Tuning a nanobody against ribosomal protein uL29

The target is uL29, a protein of the large ribosomal subunit, here from an archaeon.

Target sequence: MKKIELKQMSKDQLMEKLVDLRKDLMRLNTQRATKTVPENPANIKNLRRNVARVLTFMKQKNSMEVKTEKK

The site is helical. Hydrophobic M15, L18, V19, M26 and L55 lie among acidic D12, E16 and D20 and basic K11, R22 and K23.

The binder is a nanobody, numbered sequentially along its chain rather than by an antibody scheme.

Starting sequence: QVQLVESGGGLVQAGGSLRLSCTASGRTSDVAIYAWFRQAPGKERDRVSAILAFYPAGWYHDSVKGRFTISRDNAKNTVYLQMNSLKPEDTAVYYCAAQGFSSPSSRDYYDYWGQGTQVTVSS

The predicted pose of the binder on its target:
């Protein structure tokens, strides 16, 4: 995933990308836990790197404007 | 599989505030995105705001930026919409919606919907 493509994405598009990356991580983690399909360890590392890149660009677009209430 | 129940609607004067709540139950771990939609009489249903269920990141329609704030309380499985500086054009039925991880990723596709809560802003 290239920085130029992420830089051009709107906040809404970046949120969709995070959902897609999260889906992929969940699928790969389930495969590891059940050992139902061999998986390439580099794919998980690449997905985590891509999540970090998306979060960086979201922060630049003031992604912190959304708040989660906690006690 | 996921049930959504809205509350907090009502009648308020222009310039006033309301806080909407949406409580989720069922298989809430399947939810990827929560959103608020609104539909005014004779108009299409529009997305007002959205928040990721797994990161504190969200989106606002330009017409509500700076006035509305979306938030989540993970412990209560509740999503809030704080609506400030309300205008008569904000009058609508507000719906809570959720998109699951197993659904196609789409800004317009949501699997689960609440019944709606009326918000009326008088001039």
């Amino acid at each position: 995933m290239k920085k130029i493509e992420l830089k051009q994405m709107s906040k809404d598009q970046l949120m969709e990308k995070l959902v897609d990356l999260r889906k992929d991580l969940m699928r790969l983690n389930t495969q590891r836990a059940t050992k139902t399909v061999p998986e390439n360890p580099a794919n998980i590392k690449n997905l985590r790197r891509n999540v970090a890149r998306v979060l960086t660009f979201m922060k630049q677009k003031n992604s912190m404007e959304v708040k989660t209430e906690k006690k | 599989q996921v049930q959504l129940v809205e509350s907090g609607g009502g009648l308020v004067q222009a310039g006033g505030s309301l806080r909407l709540s949406c409580t989720a139950s069922g298989r809430t771990s399947d939810v990827a995105i929560y959103a608020w939609f609104r539909q005014a009489p004779g108009k299409e249903r529009d997305r007002v705001s959205a928040i990721l269920a797994f990161y504190p990141a969200g989106w606002y329609h330009d017409s509500v930026k700076g006035r509305f704030t979306i938030s989540r309380d993970n412990a209560k499985n509740t999503v809030y919409l704080q609506m400030n500086s309300l205008k008569p054009e904000d009058t609508a039925v507000y719906y809570c919606a959720a998109q699951g991880f197993s659904s196609p990723s789409s800004r317009d596709y949501y699997d689960y919907w609440g019944q709606g809560t009326q918000v009326t802003v008088s001039s």

All structures and binding effects here are computed, and none is measured. Each variant is compared with the parent sequence, the best design up to that point.

Carrying A50W/F101W/R107N, the binder is predicted to match the parent sequence. In CDR2, W50 packs against target M15 and E16, where alanine barely reached M15. In CDR3, W101 still covers target R22, K23 and M26 but loses the backbone hydrogen bond to K23, while N107 gives up arginine's salt bridges to D12 and E16. The pose shifts, and gains may offset losses. The parent stays.

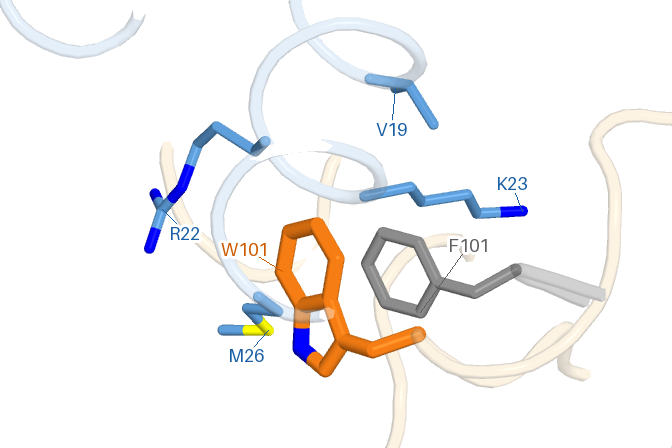
F101W beside target V19, R22, K23 and M26, with the old side chain gray, the new one orange and target residues blue. Each close-up shows one of several predicted models, with close polar atoms joined by dashes; the text counts only contacts that most of the models share.

As for I33S/L52D/P56G, the binder ends up binding worse in the model. Previously, I33 in CDR1 rested on target V19, L52 in CDR2 lay against M15 and L18, and P56 only grazed the target. The variant has no reliable pose to inspect, but putting polar and charged groups on this greasy patch is a plausible cost.

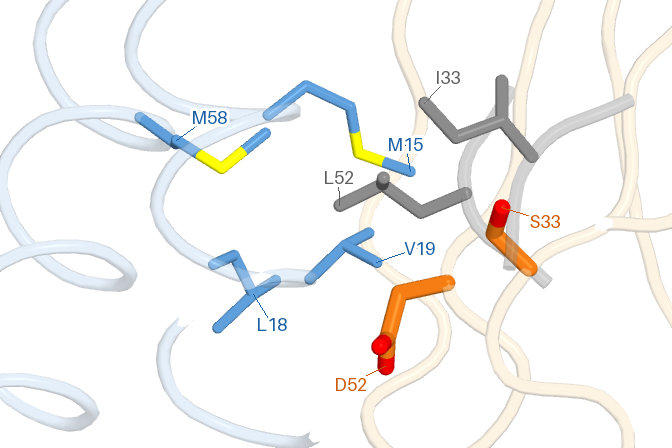
L52D and I33S with target M15, L18, V19 and M58.

L52Y/S105K modifies CDR2 and CDR3, and predicted affinity falls. Again the model cannot place the binder with confidence. Tyrosine may be too bulky for leucine's spot on target M15 and L18, or lysine may disrupt serine's hydrogen bonds to D20 and K23. The two effects cannot be separated.

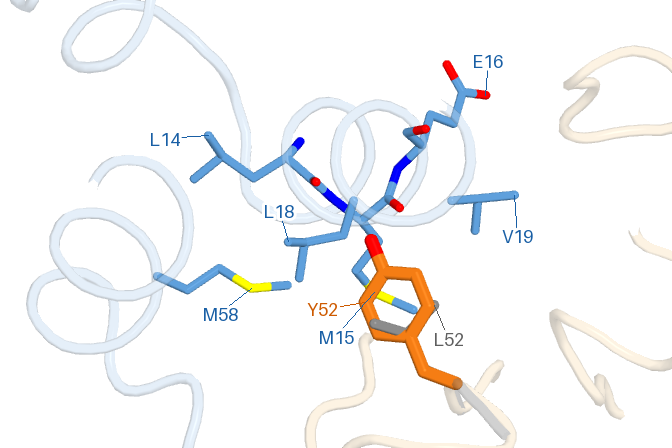
L52Y laid onto the parent's pose, with target L14, M15, E16, L18, V19 and M58.

The prediction for F101L shows no real departure from the parent sequence. Leucine keeps the packing on target R22 and M26 and lets go of K23, which hydrogen bonds to binder Q99 and P104 instead. An aromatic ring seems dispensable here if a sizeable hydrophobic side chain replaces it. The parent keeps F101.

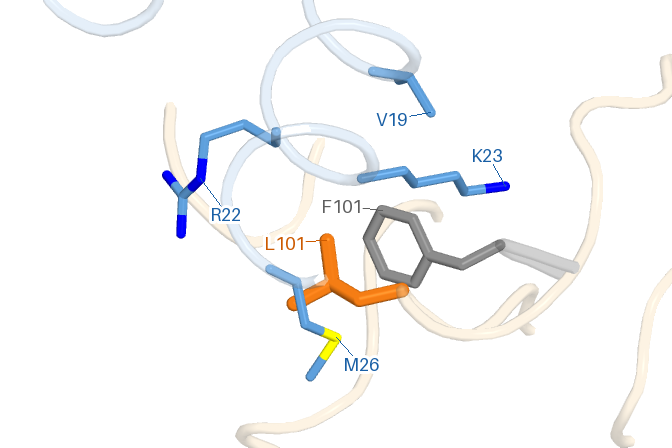
F101L with target V19, R22, K23 and M26.

With G58D/R107P, the binder is predicted to grip the target better. In CDR2, D58 only brushes target K11, M15 and M58, where glycine made a backbone hydrogen bond to K11. P107 rests on target D12 without arginine's salt bridges. The pose shifts, and binder Y55 gains packing on L18 and V51. That hydrophobic contact may explain the gain, though neither change can claim it alone. This becomes the parent sequence.

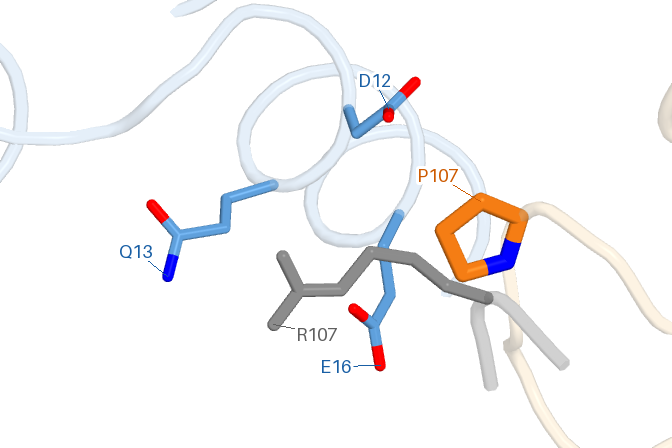
R107P with target D12, Q13 and E16.

For the S105R variant, computed affinity holds steady. Serine's hydrogen bonds to target D20 and K23 give way to a salt bridge with D20, while binder S103 loses its bond to K23 and P107 leaves D12. It looks like an even trade, and serine stays.

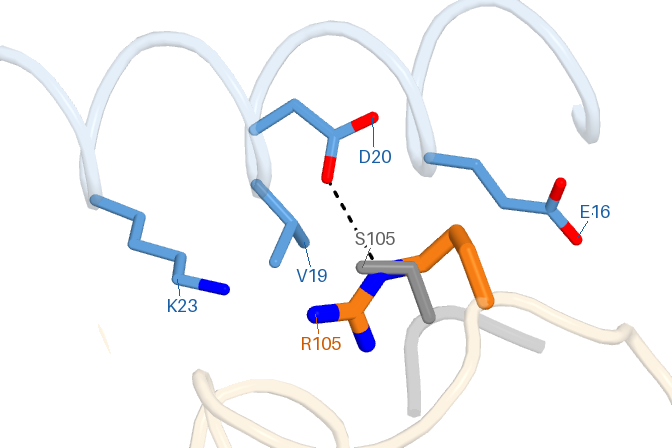
S105R with target E16, V19, D20 and K23.

Carrying Q99R, the binder forms a stronger predicted interaction than the parent sequence does. This CDR3 glutamine hardly touched target V19, whereas arginine reaches E16 and forms a salt bridge, although binder I33 slips off V19. E16 had lost its charged partner with R107P, and supplying another is the likely benefit. R99 is carried forward.

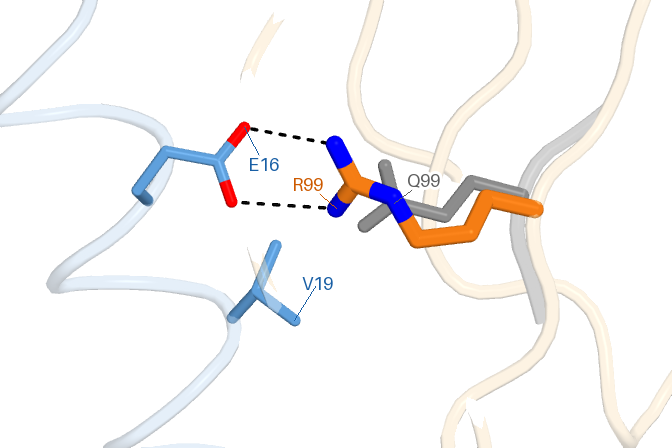
Q99R with target E16 and V19.

As for I51V/R99S/S106N, modelled binding ends up far worse. Position 51 in CDR2 barely meets target M15 either way, and position 106 in CDR3 loses only a faint touch on E16. S99, however, cannot make the E16 salt bridge, and binder F101 loses its packing on V19, R22 and M26. Removing arginine is the main suspect, though it is not isolated here.

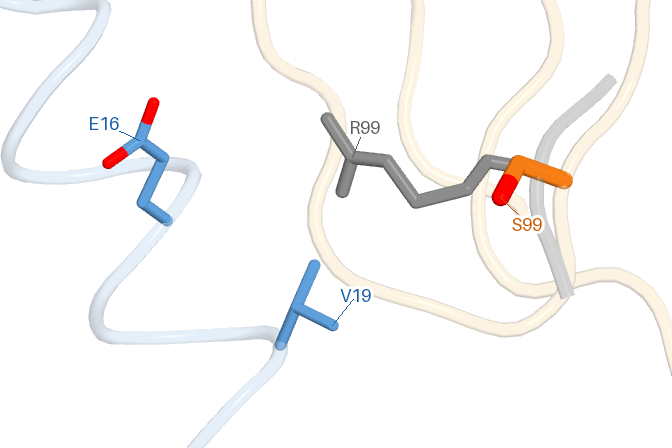
R99S with target E16 and V19.

A57P/R99Q/F101Y alters CDR2 and CDR3, and expected affinity falls sharply. No dependable pose emerges. In the parent, A57 touches target M58, R99 pairs with E16, and F101 covers V19, R22, K23 and M26. Earlier designs docked with Q99, so proline's backbone constraint or tyrosine's hydroxyl may add to the cost of losing the charge.

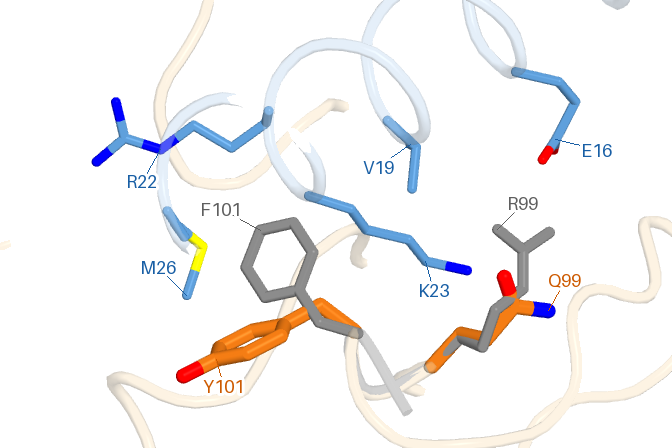
F101Y and R99Q laid onto the parent's pose, with target E16, V19, R22, K23 and M26.

For L52A/Y55H, the forecast is a decline from the parent sequence. Alanine scarcely reaches target M15 and loses L18. Tyrosine spanned target L18, R22, V51 and L55, but histidine keeps only L55. Binder I33 and F54 pick up some packing nearby, apparently too little to make up for two smaller CDR2 side chains.

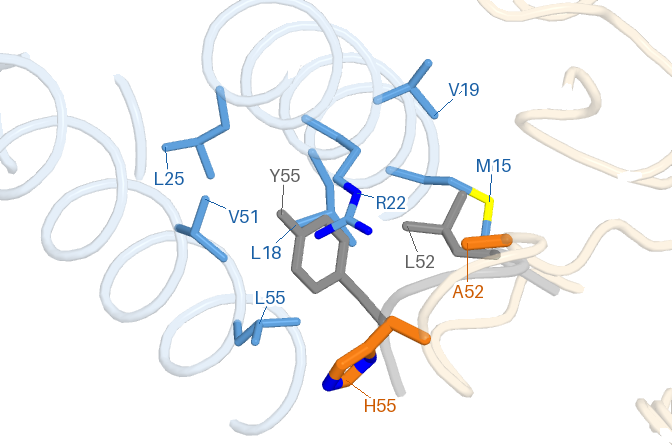
Y55H and L52A with target M15, L18, V19, R22, L25, V51 and L55.

With I33T/L52V/D58V, the binder's modelled grip is far worse. Positions 33 and 58 make only glancing contact before and after, while the shorter V52 holds target M15 but misses L18. In the framework, binder D62 nears target E65 and binder K65 nears target K11, both pairs of like charges. Lost packing and repulsion could each contribute.

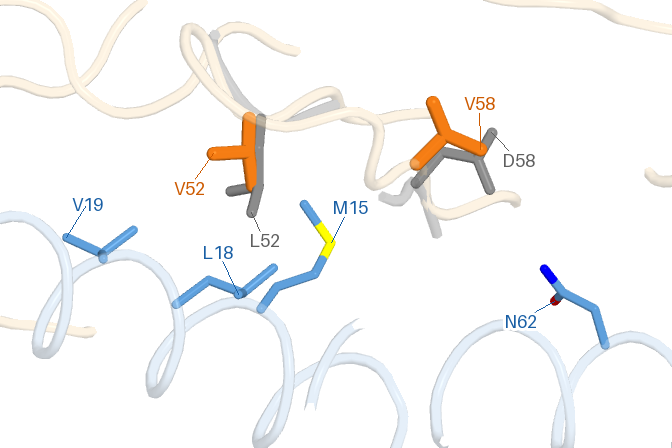
L52V and D58V with target M15, L18, V19 and N62.

For the P56D variant, predicted affinity is about unchanged. This CDR2 proline packs on target L55, which aspartate barely touches, so that contact appears to matter little. The parent keeps proline.

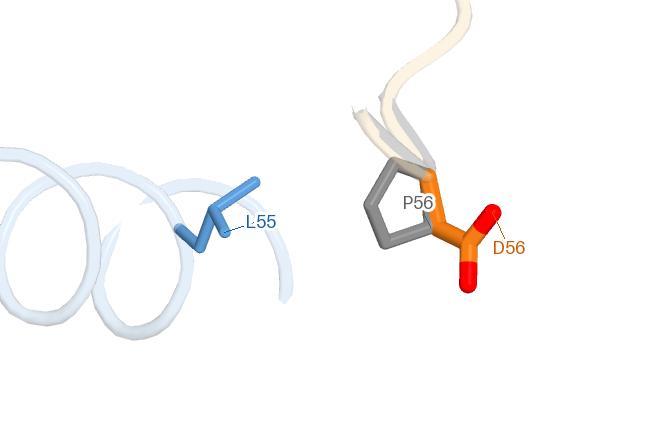
P56D with target L55.

Carrying F54L/F101H, the binder is expected to bind more weakly than the parent sequence. In CDR2, L54 packs on target R22 as phenylalanine did. H101 keeps M26 but loses V19, R22 and K23, and binder A32 also leaves V19. Since leucine was tolerated at 101, histidine's polarity is a reasonable suspect, though F54L may share the cost.

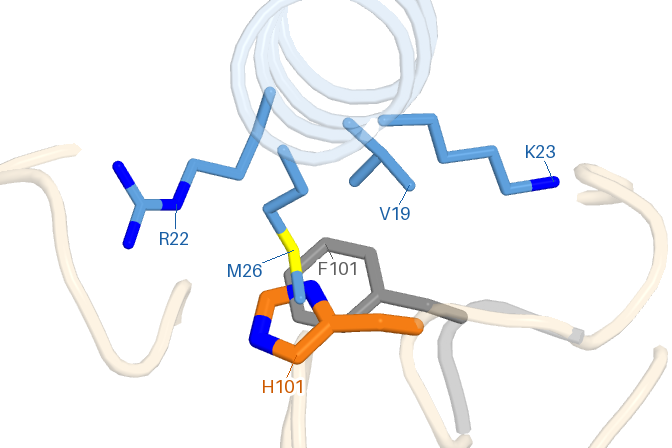
F101H with target V19, R22, K23 and M26.

As for S105N, predicted binding ends up about as good as before. Asparagine keeps serine's hydrogen bond to target D20, adds bonds to K23 and the E16 backbone, and touches V19. The extra contacts bring no clear gain, perhaps because these polar groups bond just as readily with water. Serine stays.

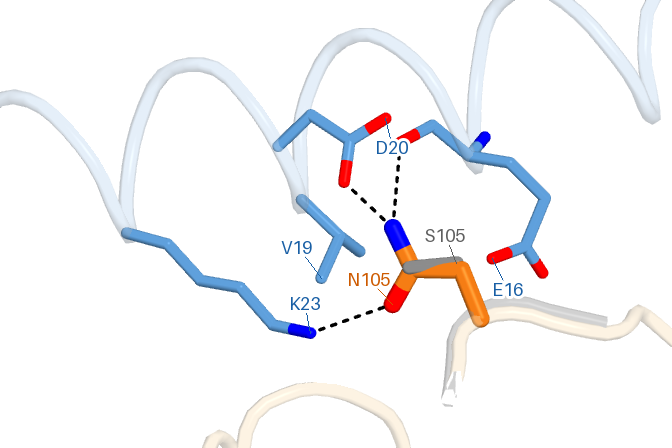
S105N with target E16, V19, D20 and K23.

I33V/F54Y/S106N touches all three CDRs, and computed affinity rises. Position 33 swaps a faint contact with target M15 for one with V19, Y54 packs on R22 as phenylalanine did, and N106 skims E16 as serine did. These contacts do not explain the improvement or single out a change. All three enter the parent sequence.

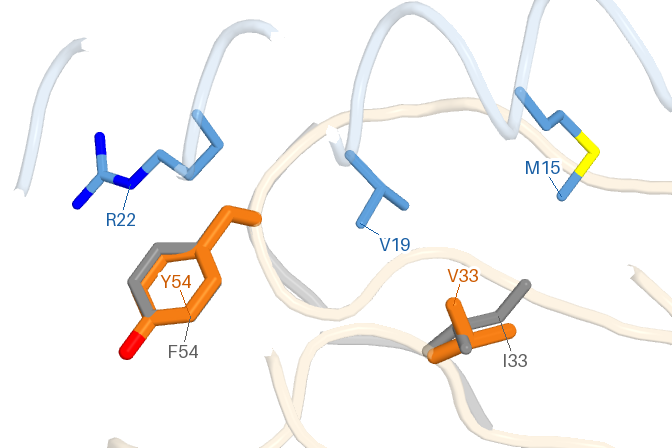
F54Y and I33V with target M15, V19 and R22.

The prediction for L52F is a steep decline from the parent sequence. Phenylalanine keeps target M15 and L18 and adds V19, but binder P56 leaves L55, W59 moves from D12 to K11, and S105 loses its bond to D20. New hydrogen bonds from binder D58 to target N62 do not appear to compensate. The ring probably fits poorly where leucine sat and displaces the surrounding contacts.

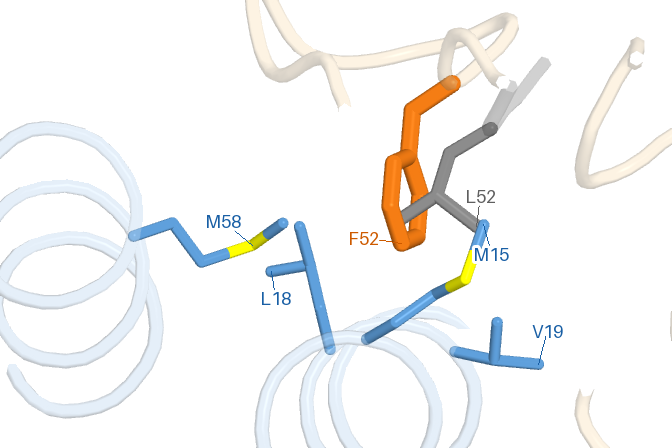
L52F with target M15, L18, V19 and M58.

The best design overall carries I33V/F54Y/G58D/Q99R/S106N/R107P. It is predicted to bind far better than the starting nanobody, with moderate confidence in the modelled interface.

Final sequence: QVQLVESGGGLVQAGGSLRLSCTASGRTSDVAVYAWFRQAPGKERDRVSAILAYYPADWYHDSVKGRFTISRDNAKNTVYLQMNSLKPEDTAVYYCAARGFSSPSNPDYYDYWGQGTQVTVSS

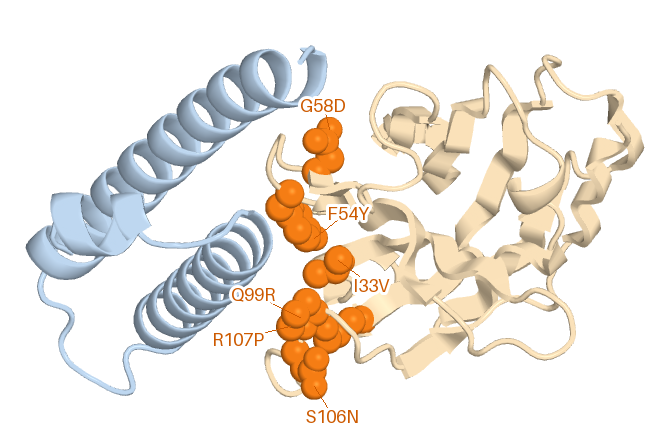
The final complex, with the target pale blue, the binder pale orange and side chains that differ from the start as orange spheres.

Against this target, the predictions favor a well-fitted hydrophobic core with a salt bridge beside it. Leucine at binder position 52 suits target M15 and L18. Every variant replacing it fares worse, whether the substitute is smaller, larger or charged, although only phenylalanine is tested alone. Tyrosine at 55 bridges target L18, R22, V51 and L55. Position 101 appears to want a sizeable hydrophobic side chain over R22 and M26, with phenylalanine, leucine and tryptophan all appearing in variants that hold their ground. Arginine at 99, paired with target E16, is the one change predicted to help on its own.

Other positions look more forgiving. Position 56 accepts aspartate, and 105 accepts serine, asparagine or arginine facing target D20. The predictions argue against resizing L52 or removing R99 and, more tentatively, against histidine at 55 or 101 and like charges meeting at the framework. Added contacts alone are a poor guide, since they can leave predicted binding unchanged or come at the expense of others.